The target is the sulfurtransferase complex subunit TusB from Ferrimonas: MSSLASLPTLHTLSQICANPDALMQQLRYRNNGDPVLLLQDAVLMAQQPRFSDSLNQLQLYILNDDLVARGVTIAPNVNATIIDYSQFVQLTLNTQQQVAW

The starting binder is a nanobody, numbered sequentially along its chain as the target is: QVQLQESGGGLVMTGGSLRLSCAVSGRIDSSTNFAWFRQAPGKEREFVSGMLWKIRFYYSADSVKDRFTISRDKTKNTVYLQMNSLKPEDTAVYYCAAQDPGSRIPTPESPEGPYWGQGTQVTVSS

This is the structural model for those sequences.
């Protein structure tokens, strides 16, 4: 038996959502404190100000490789941690499971 | 080579607040990770809150997650635990832990173990 509590779940998104309500509906099973990682085309939401308030409700991560590949500059009000692949591995090591949406 | 010293414990009434400090000295790497654990009499040391500093990942045990917040002041080499809405079941000795280098929040199950502080007593009265 471990002295460590159950680890949170990592939620990944790889596609842009139609709007902020759709984003939050996609993440409806997230527990508070669960990290969310944007991959591939989902990173495009971070440059659009209409998503900023919803994204700022999250413990948010964005893969740098996908930002670079798409020429994305994150909107100024988005509060996210930009990570590389080794840091993505670090997230998986500290989460109990990983769920793609 | 990392030394940790906790402070800020004491006696507090139910519903009150305390802020624990962990002074960190010695050789500190940017990849050093930190956690708070606690141990009540007759119980095993249990995880409270932890942090992967470099990727800004924070995680707290379910029993405290809306009440306790871990943080770090890099300019003072100090890790904090802000404890709000304290309950009698929070009574314990609180320990700061550091793992350097590491990819995980510190855990006592590691073969090498993390570095530990001496502990600070928190007593929550009714």
């Amino acid at each position: 038996m471990s002295s460590l509590a159950s680890l949170p779940t990592l939620h990944t998104l790889s596609q842009i959502c139609a709007n902020p309500d759709a984003l939050m509906q996609q993440l409806r099973y997230r527990n508070n404190g669960d990290p969310v990682l944007l991959l591939q085309d989902a990173v495009l939401m971070a440059q659009q100000p209409r998503f900023s308030d919803s994204l700022n409700q999250l413990q948010l991560y964005i893969l740098n490789d996908d930002l670079v590949a798409r020429g994305v500059t994150i909107a100024p009000n988005v509060n996210a941690t930009i990570i590389d692949y080794s840091q993505f591995v670090q997230l998986t090591l500290n989460t109990q499971q990983q769920v793609a949406w | 080579q990392v030394q940790l010293q906790e402070s800020g414990g004491g006696l507090v009434m139910t519903g009150g607040s305390l802020r624990l400090s962990c002074a960190v000295s010695g050789r500190i790497d940017s990849s050093t990770n930190f956690a708070w654990f606690r141990q009540a009499p007759g119980k095993e040391r249990e995880f409270v809150s932890g942090m992967l500093w470099k990727i800004r990942f924070y995680y707290s045990a379910d029993s405290v997650k809306d009440r306790f917040t871990i943080s770090r002041d890099k300019t003072k080499n100090t890790v904090y635990l802000q404890m709000n809405s304290l309950k009698p079941e929070d009574t314990a000795v609180y320990y700061c832990a550091a793992q350097d280098p590491g990819s995980r929040i510190p855990t006592p199950e590691s073969p090498e173990g993390p570095y530990w502080g001496q502990g600070t007593q928190v007593t929550v009265s009714s």

All structures and binding effects here are computed, and only experiments could confirm them.

Binding-wise, the variant with I to S at position 55 and P to F at position 108 is predicted to be severely impaired. In the parent, CDR2 residue I55 rests against the target's helical Q87, Q90 and L91, while P108 in CDR3 makes no lasting contact. The variant cannot be placed reliably on the target. A small, polar serine probably covers L91 poorly, though the new phenylalanine may share the blame.

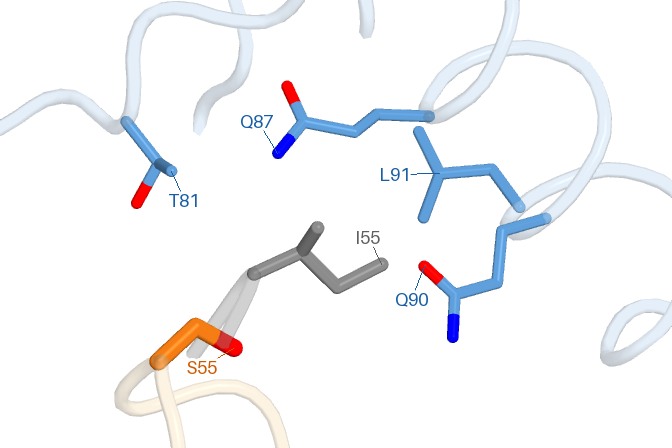
I to S at position 55, laid onto the parent's pose near target Q87, Q90 and L91, with the old side chain gray, the new one orange and target residues blue. Dashes in these pictures mark polar contacts in a single prediction; a bond that most other predictions lack is treated as absent in the text.

Swapping in K to S at position 54 and I to G at position 55 is expected to leave a far weaker binder. K54, also in CDR2, only grazes target Q87 in the parent, so the likelier cause is glycine, which removes the side chain lying on the helix and loosens the backbone. No dependable binding geometry emerges.

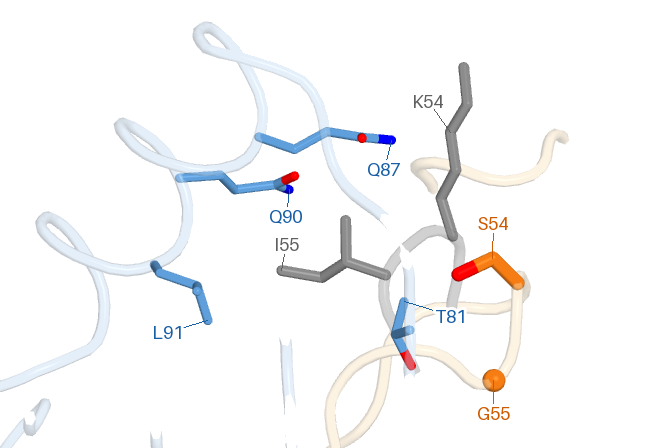
K to S at position 54 and I to G at position 55, laid onto the parent's pose beside target Q87, Q90 and L91.

Mutating R to M at position 56 and F to G at position 57, both in CDR2, yields a binder predicted to grip much less firmly than the parent. R56 hydrogen-bonds to target Y61 through its backbone, which methionine could also do in principle. F57 sits among target P8, P35, L91 and N94, and glycine would leave that largely nonpolar site empty. This may be why the variant finds no convincing pose.

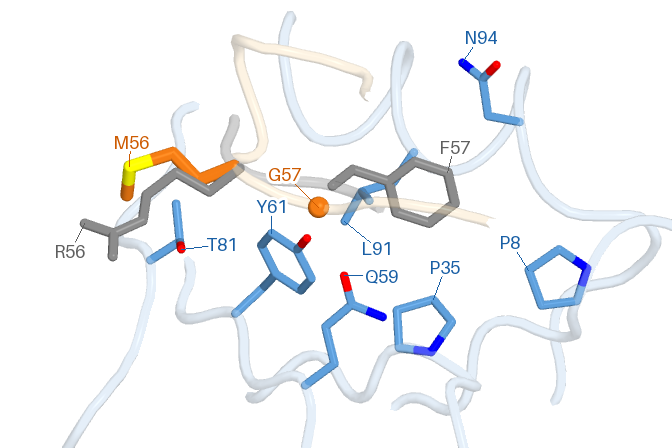
R to M at position 56 and F to G at position 57, laid onto the parent's pose near target P8, P35, Y61, L91 and N94.

With I to Q at position 55 and Y to M at position 59, predicted binding deteriorates sharply. The parent's Y59, in CDR2, hydrogen-bonds to the backbone of target S6 and leans on L7 and P8. Methionine lacks the hydroxyl for that bond, and glutamine brings a polar amide toward target L91. With no trustworthy pose, the two effects cannot be separated.

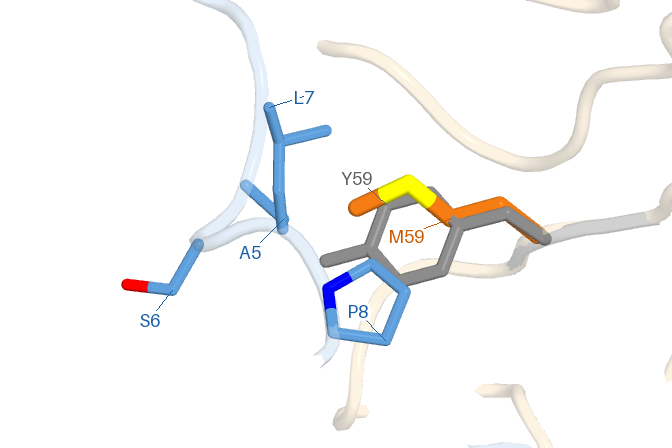
Y to M at position 59, laid onto the parent's pose beside target S6, L7 and P8.

As a result of F to R at position 57 and E to V at position 109, computed affinity falls steeply. E109 in CDR3 only brushes the target's M1, S2 and S3. The variant's placement is uncertain, plausibly because arginine puts a charge where phenylalanine lay against the target's prolines and L91, which cannot compensate for it.

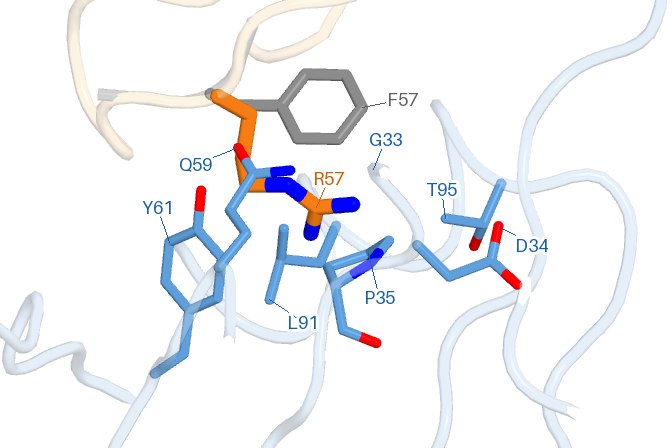
F to R at position 57, laid onto the parent's pose near target P35, Y61 and L91.

The variant with F to I at position 57 and S to N at position 103 performs far worse than the parent in the prediction. S103, in CDR3, uses its backbone to hydrogen-bond with target Q90 and N94. Isoleucine keeps position 57 nonpolar but branches close to the backbone, and may fit the site poorly. No reliable pose is available to check this.

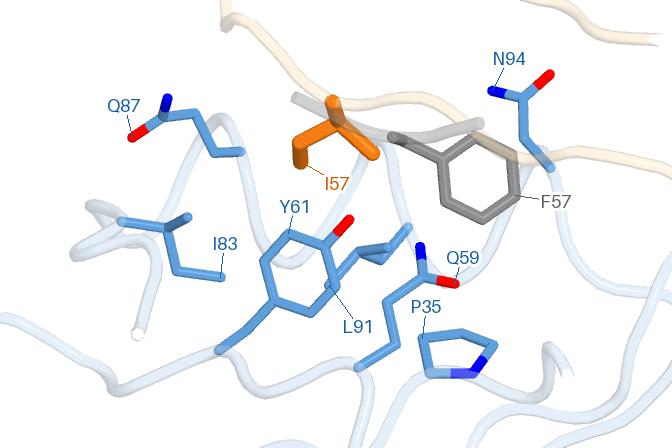
F to I at position 57, with target P35, Y61, L91 and N94.

The variant with R to K at position 56 and R to V at position 104 shows impaired binding in the model. K56 keeps the charge but loses the backbone bond to target Y61, only skimming it and Q59. In CDR3, R104 lies along target L93 and hydrogen-bonds to its backbone, whereas V104 merely grazes N94. The binder's Y58 also loses its backbone bond to target Q59. Valine seems too short to replace arginine's reach, but both loops lose contact.

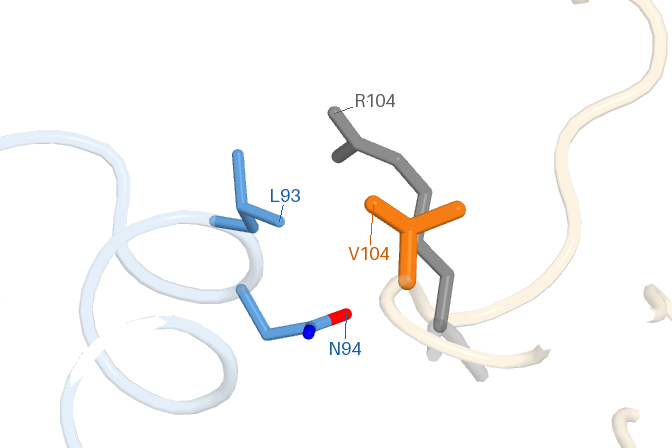
R to V at position 104, with target L93 and N94.

Swapping in S to N at position 103 and E to I at position 109 leaves a weaker binder, by the prediction. N103 looks well accommodated, lying against target Q90, hydrogen-bonding to it and keeping the backbone bond to N94. However, I109 loses the faint contact with the target's N-terminus, and the binder's L52 comes off target Q90. Asparagine may be displacing L52 rather than adding to the interface.

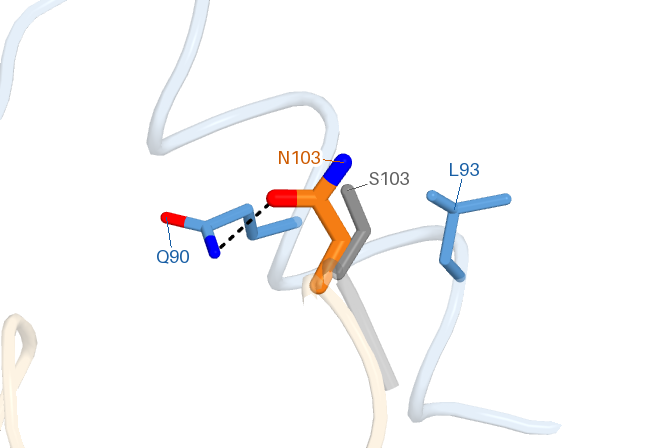
S to N at position 103, with target Q90 and L93.

Mutating F to L at position 57 and E to I at position 109 gives a much looser predicted grip. Leucine is nonpolar but offers less surface than the ring to target P8, P35, L91 and N94, and isoleucine removes a charge near the target's N-terminus. The complex is not modelled with any certainty, so neither mutation can be singled out.

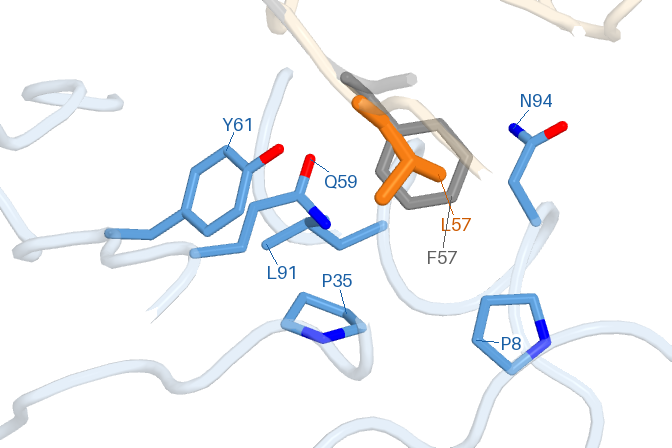
F to L at position 57, with target P8, P35, L91 and N94.

With Y to I at position 59 and S to P at position 103, predicted binding stays about the same, and the parent is retained. I59 gives up the bond to target S6 but still rests on L7 and P8. P103 loses the bond to target Q90, keeps the one to N94 and meets L93. The binder's D62 gains a hydrogen bond to target S6, while its Y58 and K65 lose theirs to target Q59 and N32. The tyrosine hydroxyl appears dispensable in this setting.

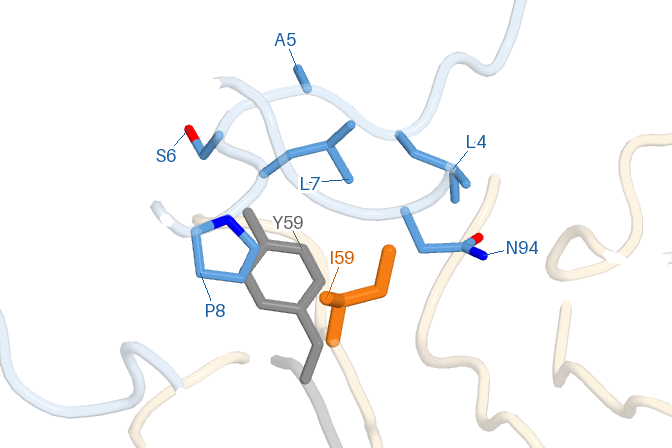
Y to I at position 59, with target S6, L7 and P8.

As a result of N to H at position 33 and I to V at position 105, expected affinity decreases greatly. In the parent, N33 in CDR1 hardly reaches target Q90, and I105 in CDR3 bonds to target N94 through its backbone. Valine could keep such a bond, yet the variant has no credible pose. The contacts do not explain so large a loss.

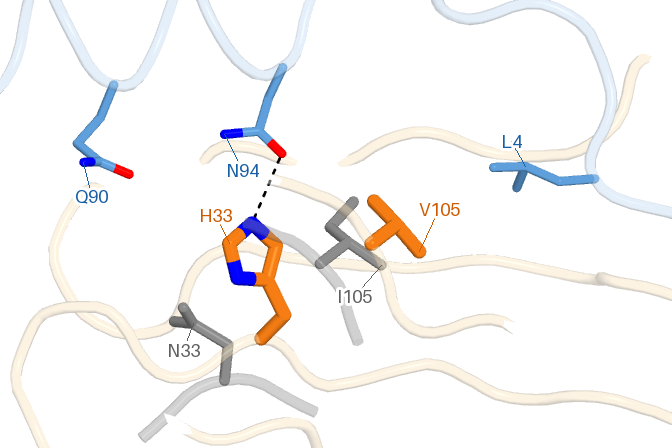
N to H at position 33 and I to V at position 105, with target L4, Q90 and N94.

The variant with N to Y at position 33 and P to H at position 108 is computed to perform worse than the parent. Neither new ring engages the target steadily. The binder's F57 gains a backbone bond to target Y61 and contact with T95, and its Y58 settles against Q59, but L52 and R104 stop pressing on target N94 and L93, respectively. The mutations seem to act indirectly, at the expense of contact with the helix.

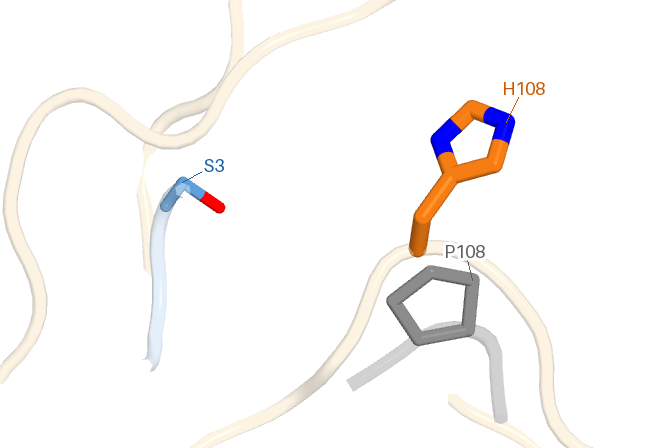
P to H at position 108, with target S3.

Binding is predicted to be heavily impaired in the variant with I to A at position 55 and Y to W at position 58. The parent's Y58 holds target Q59 through a backbone bond, which tryptophan need not break, although its bulk could interfere. Alanine removes most of the surface that I55 presents to the target helix and is the likelier culprit. The variant cannot be positioned with confidence.

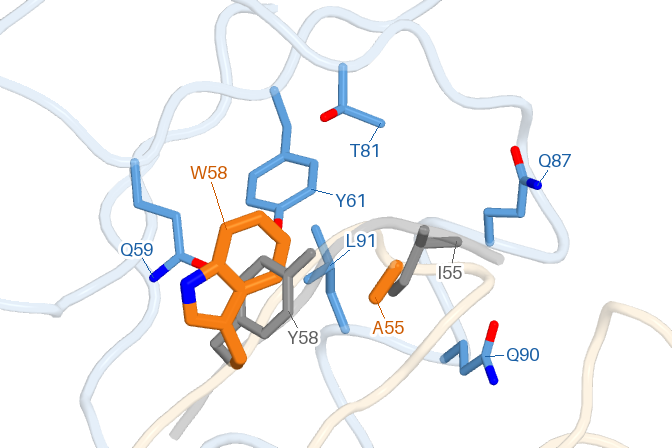
I to A at position 55 and Y to W at position 58, laid onto the parent's pose near target Q59, Q87, Q90 and L91.

Swapping in S to K at position 103 and R to F at position 104 should leave a weaker binder, according to the model. K103 loses serine's backbone bonds and only brushes target L93 and N94. F104 leaves target L93 for L7 and N94. The backbones of binder G102 and F104 now bond to N94 in place of S103 and I105, suggesting that CDR3 has slipped. The bonds from binder Y58 and K65 to target Q59 and N32 also disappear.

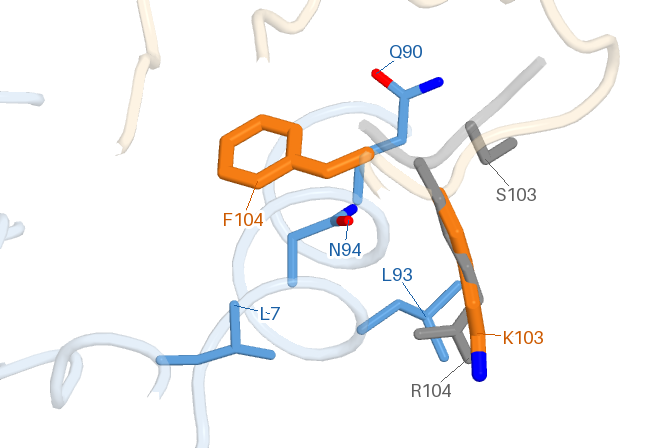
S to K at position 103 and R to F at position 104, with target L7, Q90, L93 and N94.

Mutating I to Y at position 55 and Y to R at position 59 yields a binder expected to hold the target far less firmly, and its pose is unresolved. Tyrosine may be too large for isoleucine's place against target Q87, Q90 and L91, while arginine brings a charge to the nonpolar L7 and P8. Smaller, polar and now aromatic replacements for I55 have all accompanied large losses, which suggests a close fit.

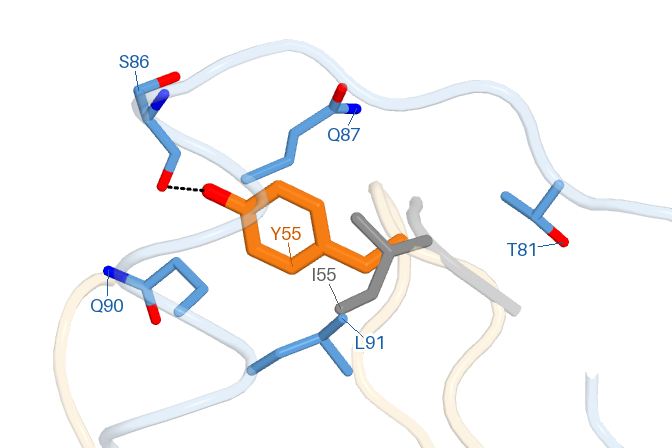
I to Y at position 55, with target Q87, Q90 and L91.

With K to L at position 54 and Y to V at position 59, predicted binding improves, and this variant becomes the parent. L54 makes no steady contact where lysine grazed target Q87. V59 stays against target L7 and P8 without the bond to S6, and binder Y58 loses its backbone bond to target Q59. Like isoleucine, valine seems to suit this nonpolar patch, but the contacts do not account for the gain or show which mutation supplies it.

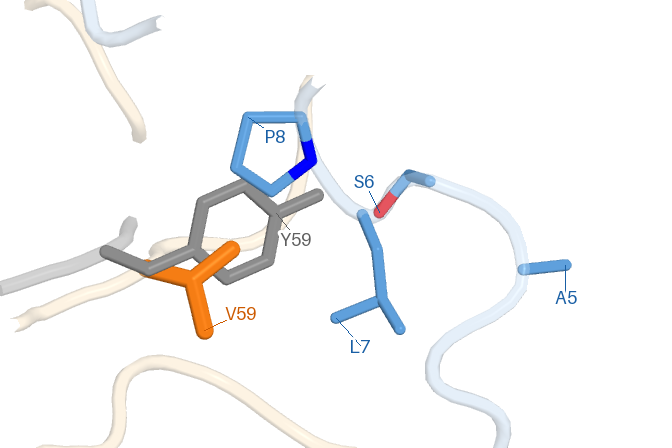
Y to V at position 59, with target S6, L7 and P8.

As a result of F to L at position 57 and T to Y at position 107, modelled affinity drops far below that of the new parent. Here F57 touches target P8, P35, L91, N94 and T95, and leucine keeps only P35, L91 and N94. In CDR3, Y107 lies against target L4, which threonine just skimmed. The loss could come from the less completely filled site or from the bulky tyrosine disturbing CDR3.

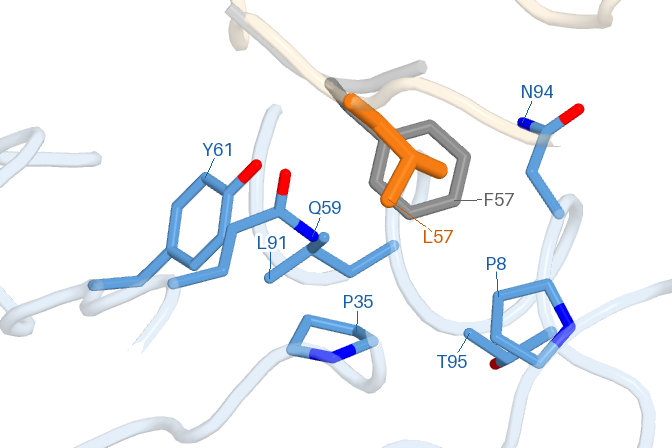
F to L at position 57, with target P8, P35, L91, N94 and T95.

The variant with R to G at position 56 and F to L at position 57 is predicted to perform better than the parent, and both mutations are kept. The pose shifts. L57 again touches target P35, L91 and N94 without P8 or T95, but it takes over the backbone bond to Y61 from position 56, while G56 bonds to target Q59. Binder L54 reaches target Q87, framework E46 and F47 hydrogen-bond to target S3, and V59 leaves L7 and P8. Since L57 accompanies large losses when R56 is present, glycine's flexibility may permit an arrangement that suits leucine, though the other partner mutations differ too.

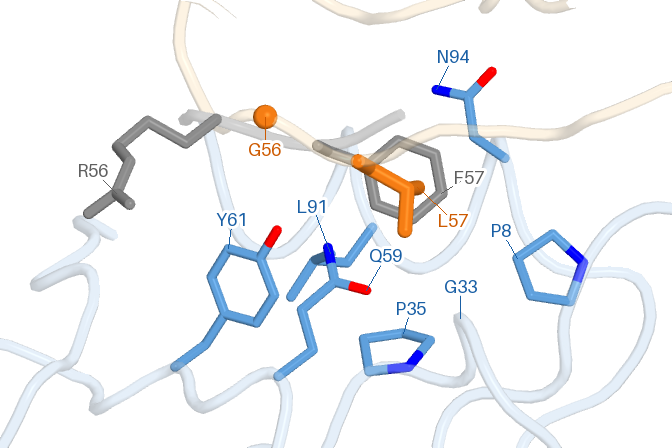
R to G at position 56 and F to L at position 57, with target P35, Q59, Y61, L91 and N94.

This variant is the best overall, with a confidently modelled interface and far better predicted binding than the start. It carries L54, G56, L57 and V59, all in CDR2: QVQLQESGGGLVMTGGSLRLSCAVSGRIDSSTNFAWFRQAPGKEREFVSGMLWLIGLYVSADSVKDRFTISRDKTKNTVYLQMNSLKPEDTAVYYCAAQDPGSRIPTPESPEGPYWGQGTQVTVSS

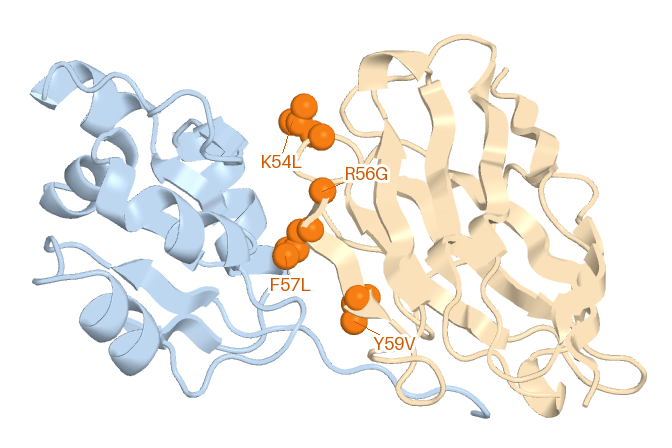
The final complex, with the target pale blue, the binder pale orange and the side chains that differ from the start as orange spheres.

The predictions favor a binder that covers the target's helical face from Q87 to N94 with aliphatic CDR2 side chains: L54 on Q87, I55 on Q87 and L91, L52 on N94, and L57 between P35, L91 and N94. They favor keeping isoleucine at position 55 and a sizeable nonpolar residue at position 57, either phenylalanine or leucine paired with G56. The backbone of binder residues 55 to 57 hydrogen-bonds to target Q59 and Y61, so loop shape probably matters as much as side chain chemistry. Binder Y58 adds contact with target G33 and Q59.

In CDR3, the predictions favor S103 and I105, whose backbones bond to target N94, and the long R104 side chain along L93. At the rim, binder E46, F47, D62 and P108 meet the target's S3 to A5, and binder D66 bonds to target N32. Position 59 accepts a branched aliphatic residue and makes no steady contact in the final pose.

The models discourage shrinking I55 or making it polar or aromatic, placing glycine, arginine or isoleucine at position 57, and replacing R104. Mutations at the peripheral positions 33 and 107 to 109 also appear only in variants predicted to bind less well. Every mutation is tested in a pair, so these preferences are inferences, and as L57 shows, a residue disfavored in one combination can be favored in another.